Residue replacements in a nanobody modelled against a Limnospira DUF86 domain-containing protein

A helical glutamate, surrounded in the starting model by the nanobody's CDR2 loop, was the most distinctive residue of the site on this target, a DUF86 domain-containing protein from Limnospira. All structures and outcomes below were computed, and none was confirmed by experiment.

Target sequence: MAKDKQALIDILKAIQQIISYVEDIKKEDLQQDDEKQAAILYRIIIVGEATKRLSPEFRQQYPMIPWREMAGLRDVAWH

Starting nanobody: QVQLVESGGGLVQAGGSLRLSCAVSGRTFSLYAMGWFRQAPGKEREFVAGISMTGFTTYVADSAKGRFTISRDNAKNSVYLQMDSLKPEDTALYYCAAEFLNILTFGRRPEEYDYWGQGTQVTVSS

Computed backbone of the complex, before any changes:
């Protein structure tokens, strides 16, 4: 479905952005960089939200993927 | 930048219970998977339990399976280890550890963790 395809694109784009932040900086420096940590957290939340938009039928086709864990990322910073 | 402070250790009789707490200071606690390790005198530090960033995935080492439960409360920036049916073999210094950006799971070896607490002593008498 076009809705599942768009959700997958959003997930993959967010993951690539997270990888970009990690590849270009030392881990120690990233742990001291509040702006980049906030940017990473935002994209982690996007992964979670987009995972929730995937159809149950699509998710059932890939039972080895930890869909619950991925969807839970949407709420990791809620409090 | 990130500090971990364990509490809840103490002396308890075999069969008893303790709840360890780990308070994590930092704005981005949500970006860390968490683990508990322990070290008895003369032994290497061993993995006890781990919990993912979301709290949905946990693992408890075989030596403690069925007796220990790990949990986290992101609103309180805290991780807990509930220890039931304690045995003298559980006597050790217990460490909380944090692993940055292991998004879906957690490490099981000490070298995979970035920050460590000072430890809290658990002593189980016969």
């Amino acid at each position: 479905m076009a809705k599942d395809k768009q959700a997958l694109i959003d997930i993959l784009k967010a993951i690539q952005q997270i990888i970009s932040y990690v590849e270009d900086i030392k881990k120690e420096d990233l742990q001291q960089d509040d702006e980049k940590q906030a940017a990473i957290l935002y994209r982690i939340i996007i992964v979670g939200e987009a995972t929730k938009r995937l159809s149950p039928e699509f998710r059932q086709q890939y039972p080895m993927i930890p869909w619950r864990e991925m969807a839970g990322l949407r709420d990791v910073a809620w409090h | 930048q990130v500090q971990l402070v364990e509490s809840g250790g103490g002396l308890v009789q075999a069969g008893g219970s303790l709840r360890l707490s780990c308070a994590v200071s930092g704005r981005t606690f949500s970006l860390y998977a968490m683990g508990w390790f322990r070290q008895a005198p003369g032994k290497e530090r061993e993995f006890v339990a781990g919990i993912s960033m979301t709290g949905f995935t946990t693992y408890v080492a075989d030596s403690a399976k069925g007796r220990f439960t790990i949990s986290r409360d992101n609103a309180k920036n805290s991780v807990y280890l509930q220890m039931d049916s304690l045995k003298p073999e559980d006597t050790a210094l217990y460490y909380c550890a944090a692993e940055f950006l292991n998004i879906l799971t957690f490490g099981r070896r000490p070298e995979e963790y970035d920050y460590w607490g000072q430890g809290t002593q658990v002593t189980v008498s016969s």

Numbering runs sequentially along each chain, without an antibody scheme. The glutamate, target Glu69, accepted hydrogen bonds from binder Ser52 and Thr54. CDR1 lay against target Asp34, Gln37, Leu41 and Val76, while CDR3 reached from Lys27 and Gln31 to Ile44 and Leu73. Every replacement was made in the nanobody, starting from the best design so far (the running best).

Step 1. Due to p.Arg27Gln, p.Ser52Gly, p.Thr54Ile and p.Phe100Tyr, the predicted interaction was severely undermined. No reliable pose emerged. The set removed the salt bridge to target Asp34 and both hydroxyls directed at Glu69, and added a hydroxyl to the ring that had rested on target Lys27, Leu30, Gln31 and Gln37. No single replacement could be blamed, and the starting design was kept.

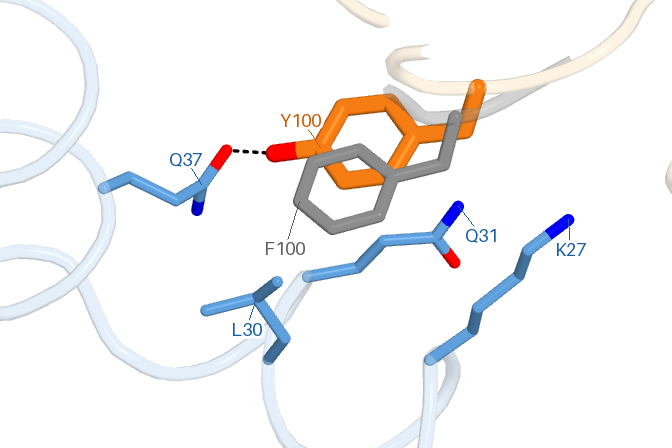
p.Phe100Tyr beside target Lys27, Leu30, Gln31 and Gln37, with the old side chain gray, the new one orange and target residues blue. Here and below, any dashes link polar atoms that lie close in one sampled model; the text follows the consensus of the predictions, so the two can differ.

Step 2. Checked in silico, the CDR1 set p.Thr28Asn, p.Ser30Val, p.Leu31Tyr and p.Tyr32Ser looked like a major downgrade. Binder Thr28 and Leu31 had lain against target Gln37, Leu31 also against Leu41, and Ser30 had hydrogen-bonded to the Val76 backbone. Tyr32 had only grazed target Gln31. Reshaping so much of the loop may have spoiled its fit, as the variant could not be placed with confidence.

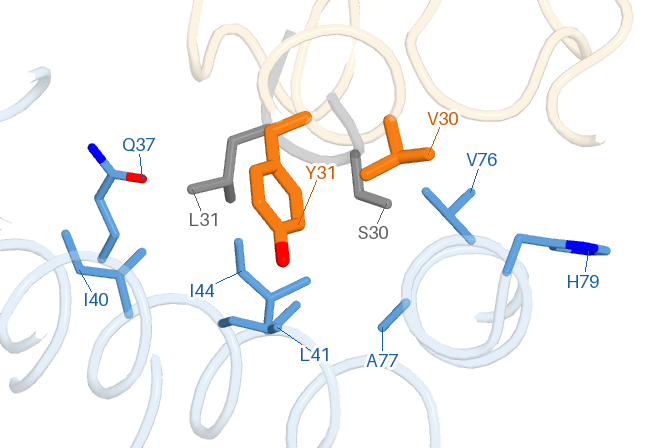
p.Ser30Val and p.Leu31Tyr near target Gln37, Leu41, Val76 and Ala77.

Step 3. The p.Ser30Trp variant was predicted to underperform the running best by a wide margin. The small CDR1 serine had sat directly against target Val76, and the tryptophan gave no credible complex. The indole probably needed more room than this spot offered.

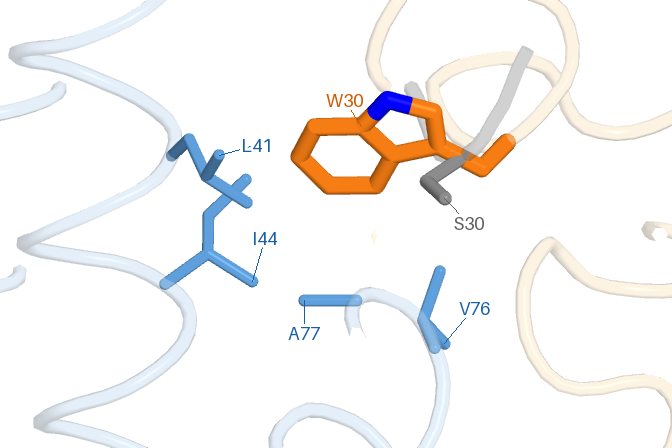
p.Ser30Trp with target Leu41, Ile44, Val76 and Ala77.

Step 4. p.Leu101Gly seemed to diminish predicted affinity sharply. This CDR3 leucine had made a hydrophobic contact with target Ile40, and the glycine variant found no dependable pose. Glycine both removes the side chain and loosens the backbone, so a less ordered loop may have been responsible.

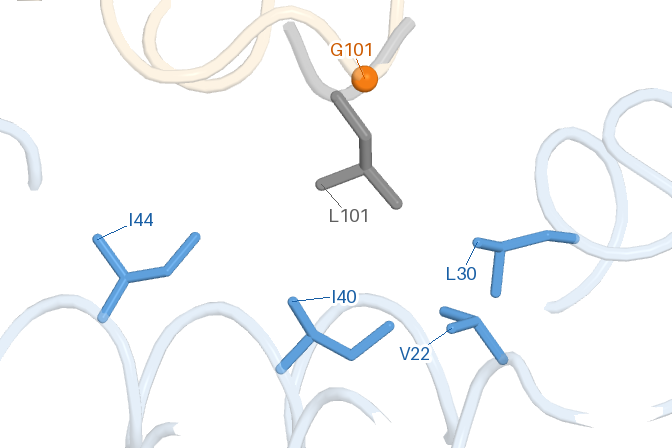
p.Leu101Gly with target Val22, Leu30, Ile40 and Ile44.

Step 5. After p.Ser30Ala, the binder showed a predicted gain in affinity over the running best. The hydrogen bond to the target Val76 backbone disappeared, but alanine nestled against both Val76 and Ala77, and binder Asp114 gained a hydrogen bond to target Gln31. A methyl group apparently suited this tight, nonpolar spot better than a hydroxyl or an indole. Ala30 was carried forward.

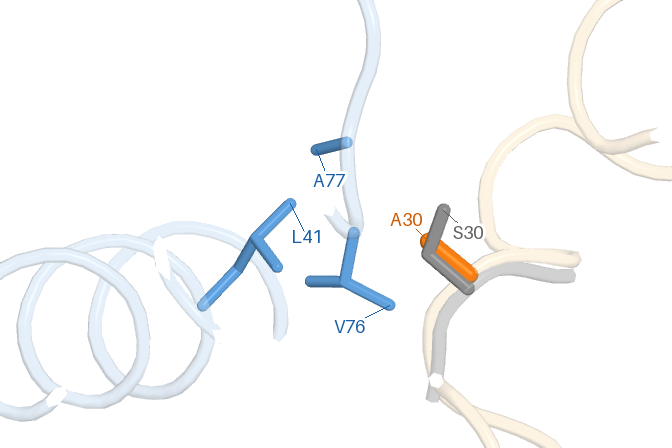
p.Ser30Ala with target Leu41, Val76 and Ala77.

Step 6. With p.Tyr115Trp, the binder was expected to bind about as tightly as before. The CDR3 tyrosine had only brushed target Gln31, whereas tryptophan lay against it and formed a hydrogen bond. Binder Tyr32 also gained a bond to Gln31, but Asp114 lost its own, suggesting an exchange of partners with little net benefit. Tyr115 was retained.

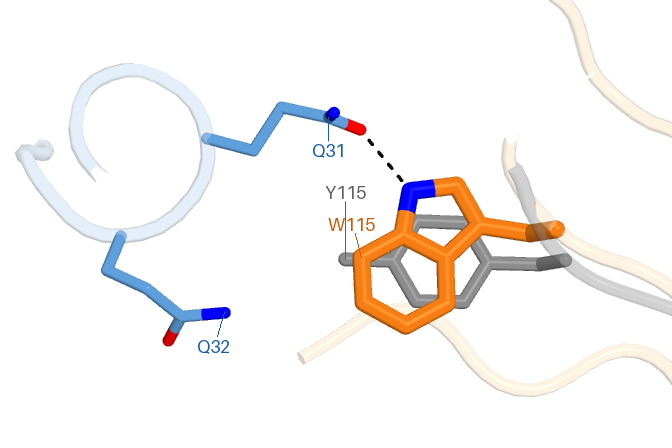
p.Tyr115Trp with target Gln31 and Gln32.

Step 7. Due to p.Ser52Asp, p.Thr54Asn, p.Thr57Arg and p.Ile103Phe, the modelled interaction was greatly weakened. Binder Ser52, Thr54 and Thr57 had all hydrogen-bonded to target Glu69, while Ile103 had touched target Ile44 and Leu73. The variant had no trustworthy pose. Placing aspartate beside a carboxylate was a plausible liability, although the other replacements could equally have contributed.

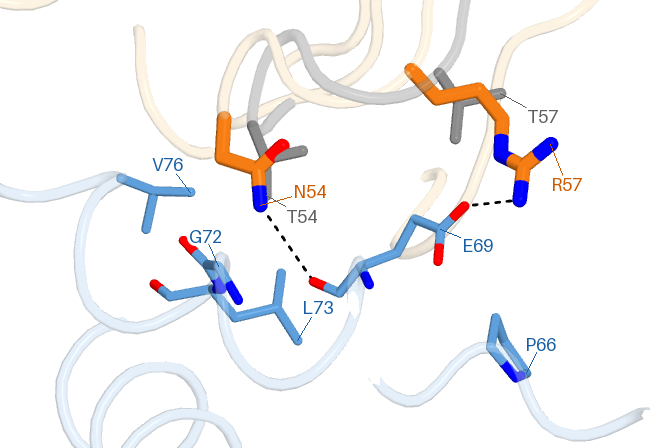
p.Thr54Asn and p.Thr57Arg near target Pro66, Glu69, Gly72 and Leu73.

Step 8. Assessed in silico, p.Ala30Pro, p.Phe56Gly, p.Thr57Ser and p.Leu104Phe together amounted to a steep downgrade. Binder Phe56 had covered target Arg68, Glu69 and Gly72, with Thr57 and Leu104 also flanking Glu69. Glycine removed that cover, phenylalanine added bulk nearby, and proline constrained CDR1 beside target Val76. The pose became too uncertain to separate these effects.

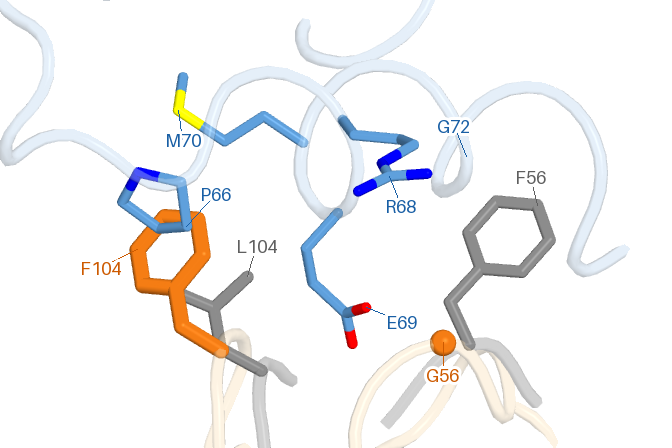
p.Leu104Phe and p.Phe56Gly near target Arg68, Glu69, Met70 and Gly72.

Step 9. The variant carrying p.Thr28Ile, p.Ala30Asn, p.Phe56Lys and p.Tyr115Asn fell far short of the running best in predicted binding. It lost the hydroxyl that had bonded to target Gln37, put a polar amide beside Val76, and traded an aromatic ring for a positive charge near Arg68. Any of these might have hurt, and no convincing pose was available to tell.

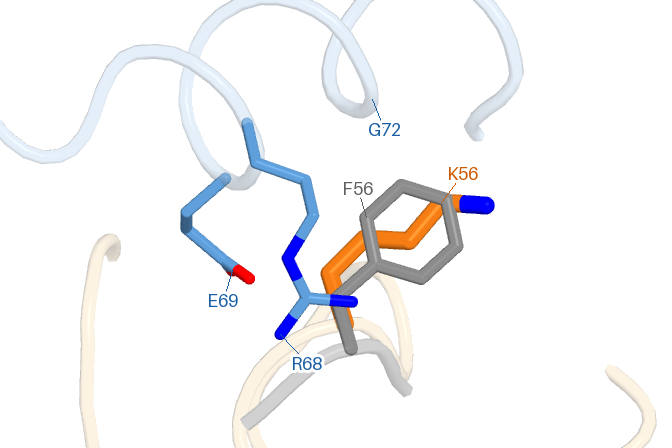
p.Phe56Lys with target Arg68, Glu69 and Gly72.

Step 10. p.Ser52Gly, now tested alone, appeared to reduce predicted affinity. The serine's hydrogen bond to target Glu69 vanished, and glycine made no lasting contact. Binder Thr54 also lost its packing against Glu69, and Thr28 its packing against target Gln37. The hydroxyl therefore seemed to help seat the wider interface, and Ser52 was kept.

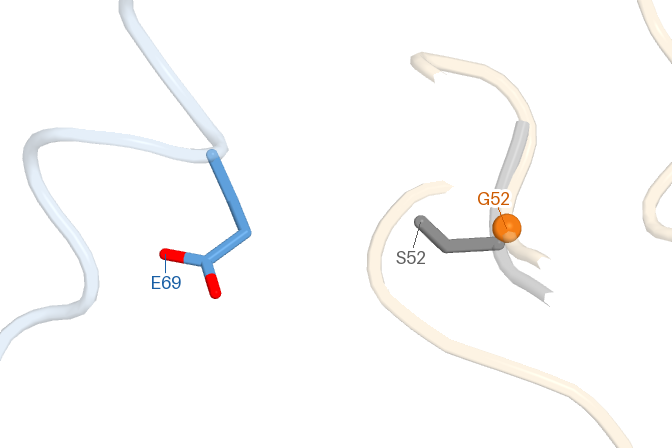
p.Ser52Gly beside target Glu69.

Step 11. After p.Thr28Phe, the binder was predicted to gain affinity over the running best. Threonine had engaged only target Gln37, through packing and a hydrogen bond, whereas the ring spread across Asp34, Gln37 and Ala38. Binder Asp114 meanwhile exchanged its bond to target Gln31 for contact with Lys27. Broader coverage of the helix probably outweighed the lost hydrogen bonds. Phe28 was carried forward.

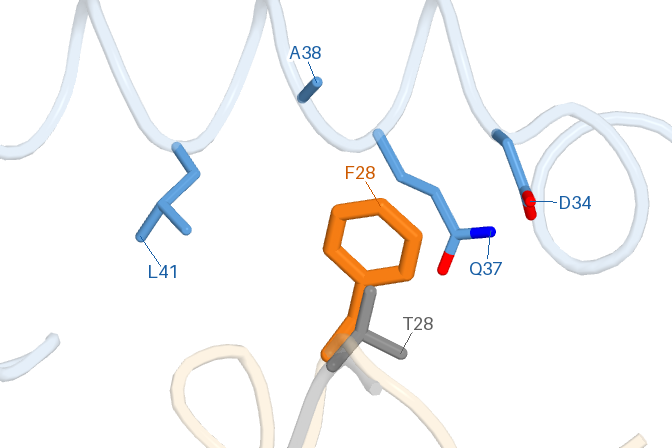
p.Thr28Phe with target Asp34, Gln37, Ala38 and Leu41.

Step 12. With p.Met53Ile, the binder was expected to bind roughly as tightly as the running best. This CDR2 methionine had only skimmed target Ile44 and Val76, while the branched isoleucine settled against Val76. Either hydrophobic side chain seemed adequate, and Met53 remained.

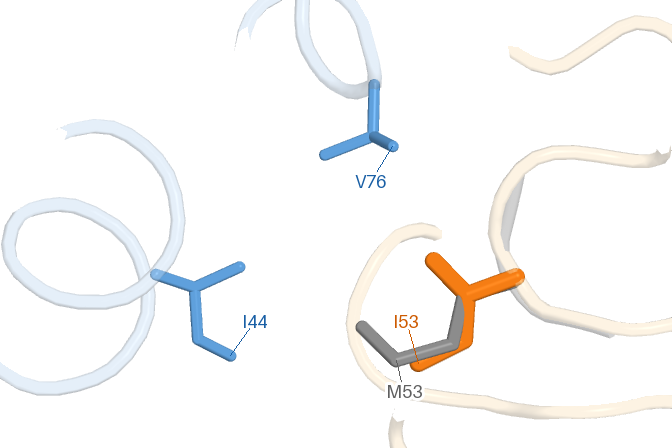
p.Met53Ile with target Ile44 and Val76.

Step 13. Due to p.Phe28Leu, p.Tyr32Phe, p.Thr54Val and p.Phe56Ala, the computed interaction was badly undermined. No pose was well supported. Valine resembles threonine in shape but could not replace its hydrogen bond to target Glu69, and the binder also lost the rings over target Ala38 and Gly72. The individual costs remained unresolved.

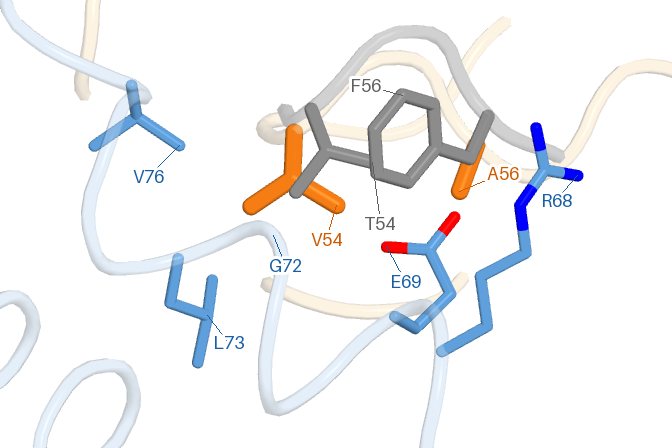
p.Thr54Val and p.Phe56Ala, laid onto the earlier design's pose, near target Arg68, Glu69, Gly72 and Leu73.

Step 14. Checked in silico, p.Arg27Gln, p.Met34Ser, p.Met53Ile and p.Tyr115Ser together looked like an upgrade. Binder Gln27 gave up the salt bridge to target Asp34, Ile53 rested on Val76, and Ser115 no longer reached Gln31. Binder position 34 had no steady target contact before or after. Target Gln31 acquired hydrogen bonds from binder Tyr32 and Asp114 and, backbone to backbone, from Gln1. In return, binder Asn74, Leu101 and Asp114 lost contacts with target Val76, Ile40 and Lys27, respectively. The rearrangement around Gln31 may explain the gain, but no single replacement could be credited. All four were carried forward.

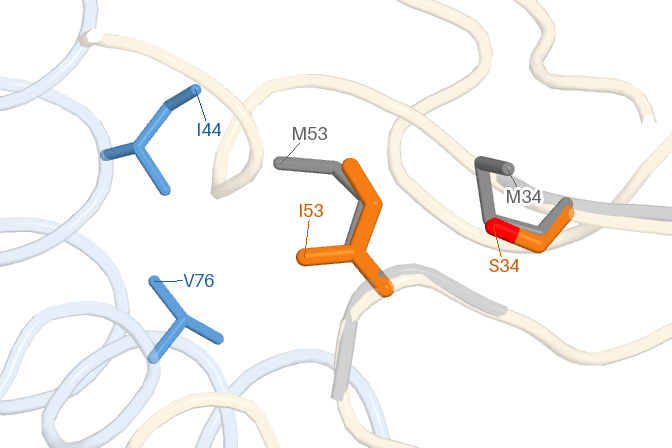
p.Met53Ile and p.Met34Ser, shown with target Ile44 and Val76.

Step 15. The p.Leu31Phe variant was predicted to bind far less well than the running best. The CDR1 leucine had fitted against target Gln37 and Leu41, and phenylalanine yielded no reliable complex. A larger, rigid ring probably did not fit, which would also be consistent with the tyrosine included in step 2.

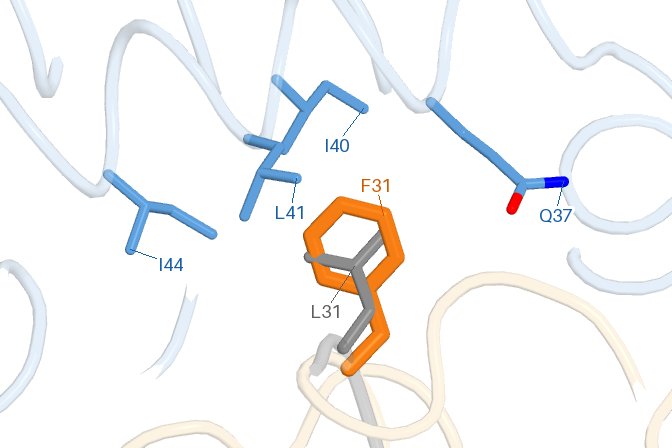
p.Leu31Phe with target Gln37, Ile40, Leu41 and Ile44.

Step 16. Together, p.Gln27Arg, p.Phe28Thr, p.Phe56His and p.Thr57Ser seemed to lower predicted affinity greatly. Binder Arg27 and Thr28 restored polar bonds to target Asp34 and Gln37, and Ser57 kept the bonds to Glu69. However, the aromatic cover of target Asp34, Gln37 and Ala38 was gone. Binder His56 bonded through its backbone to target Arg68 and lay against it, but left Glu69 and Gly72, and Asp114 released Gln31. The new polar contacts apparently could not offset these losses.

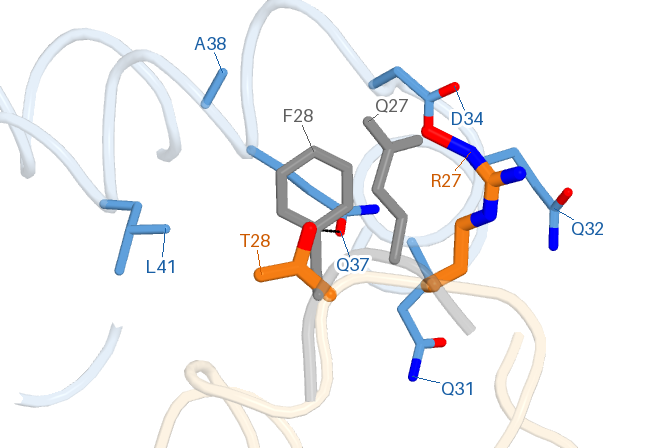
p.Phe28Thr and p.Gln27Arg near target Asp34, Gln37, Ala38 and Leu41.

Step 17. After p.Ser52Phe, the binder showed a large predicted loss in affinity relative to the running best. The ring pressed against target Glu69 without replacing the serine's hydrogen bond. Binder Ile53, Asn74 and Ala75 gained contacts with target Leu73, Val76 and Trp78, respectively, to no evident benefit. Covering a carboxylate while removing one of its donors was probably costly.

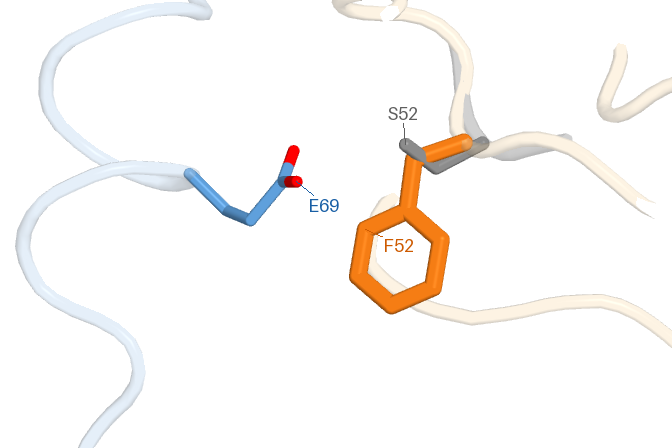
p.Ser52Phe beside target Glu69.

Step 18. With p.Gln27Arg alone, the binder was expected to bind about as tightly as before. Arginine re-formed the salt bridge to target Asp34, which glutamine had scarcely reached. The ion pair seemed to add little, perhaps because water competed for it. This reversal was thus unlikely to explain the loss in step 16 by itself, and Gln27 stayed.

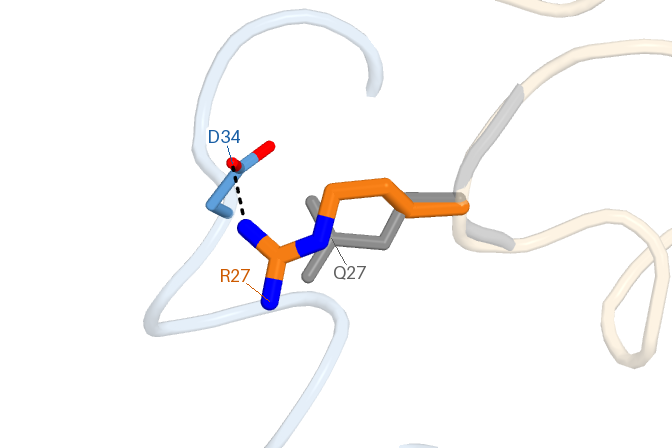
p.Gln27Arg beside target Asp34.

Step 19. Due to p.Ser52Arg, the predicted interaction was heavily undermined. Although arginine complemented the charge of target Glu69, the serine's hydrogen bond was exchanged for a much longer side chain, and no credible pose resulted. Taken with the glycine and phenylalanine variants, this suggested that the position needed a donor that was also small.

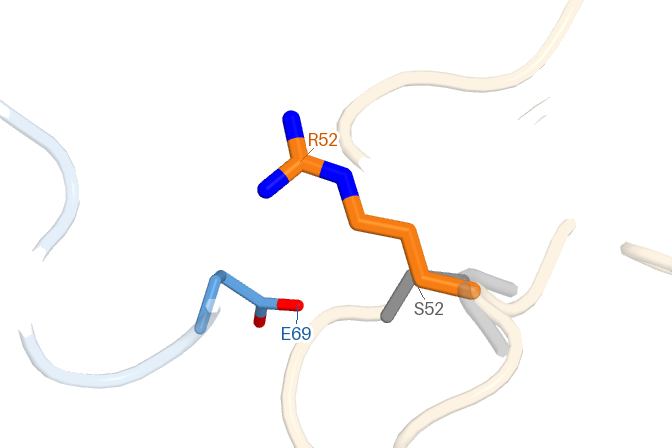
p.Ser52Arg beside target Glu69.

The best design overall came from step 14 and carried p.Arg27Gln, p.Thr28Phe, p.Ser30Ala, p.Met34Ser, p.Met53Ile and p.Tyr115Ser. It was predicted to bind far better than the starting nanobody, with a confidently modelled interface.

Final nanobody: QVQLVESGGGLVQAGGSLRLSCAVSGQFFALYASGWFRQAPGKEREFVAGISITGFTTYVADSAKGRFTISRDNAKNSVYLQMDSLKPEDTALYYCAAEFLNILTFGRRPEEYDSWGQGTQVTVSS

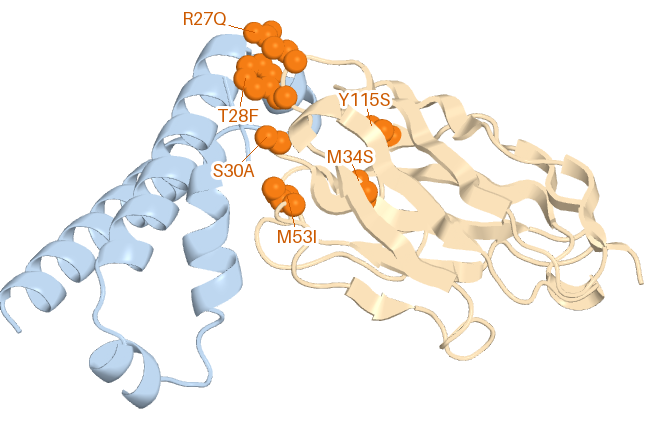
The final complex, with the target pale blue, the binder pale orange and side chains differing from the start as orange spheres.

Overall, the predictions favored small hydroxyl side chains around target Glu69, supplied by binder Ser52, Thr54 and Thr57. Only Ser52 was tested alone, and glycine, phenylalanine and arginine were all worse there. In CDR1 they favored an aromatic ring at position 28 over target Asp34, Gln37 and Ala38, alanine at 30 against Val76, and leucine at 31 against Gln37 and Leu41. The best model also kept hydrophobic packing from binder Phe56, Phe100, Ile103 and Leu104, although these were only ever replaced in groups, and it bonded to target Gln31 through Gln1, Tyr32 and Asp114.

Binder positions 27, 53 and 115 appeared tolerant, and the salt bridge to target Asp34 seemed optional. The predictions argued against bulky rings at binder positions 30, 31 and 52, against glycine at 101, and against giving up the hydroxyl of Ser52 that faced target Glu69.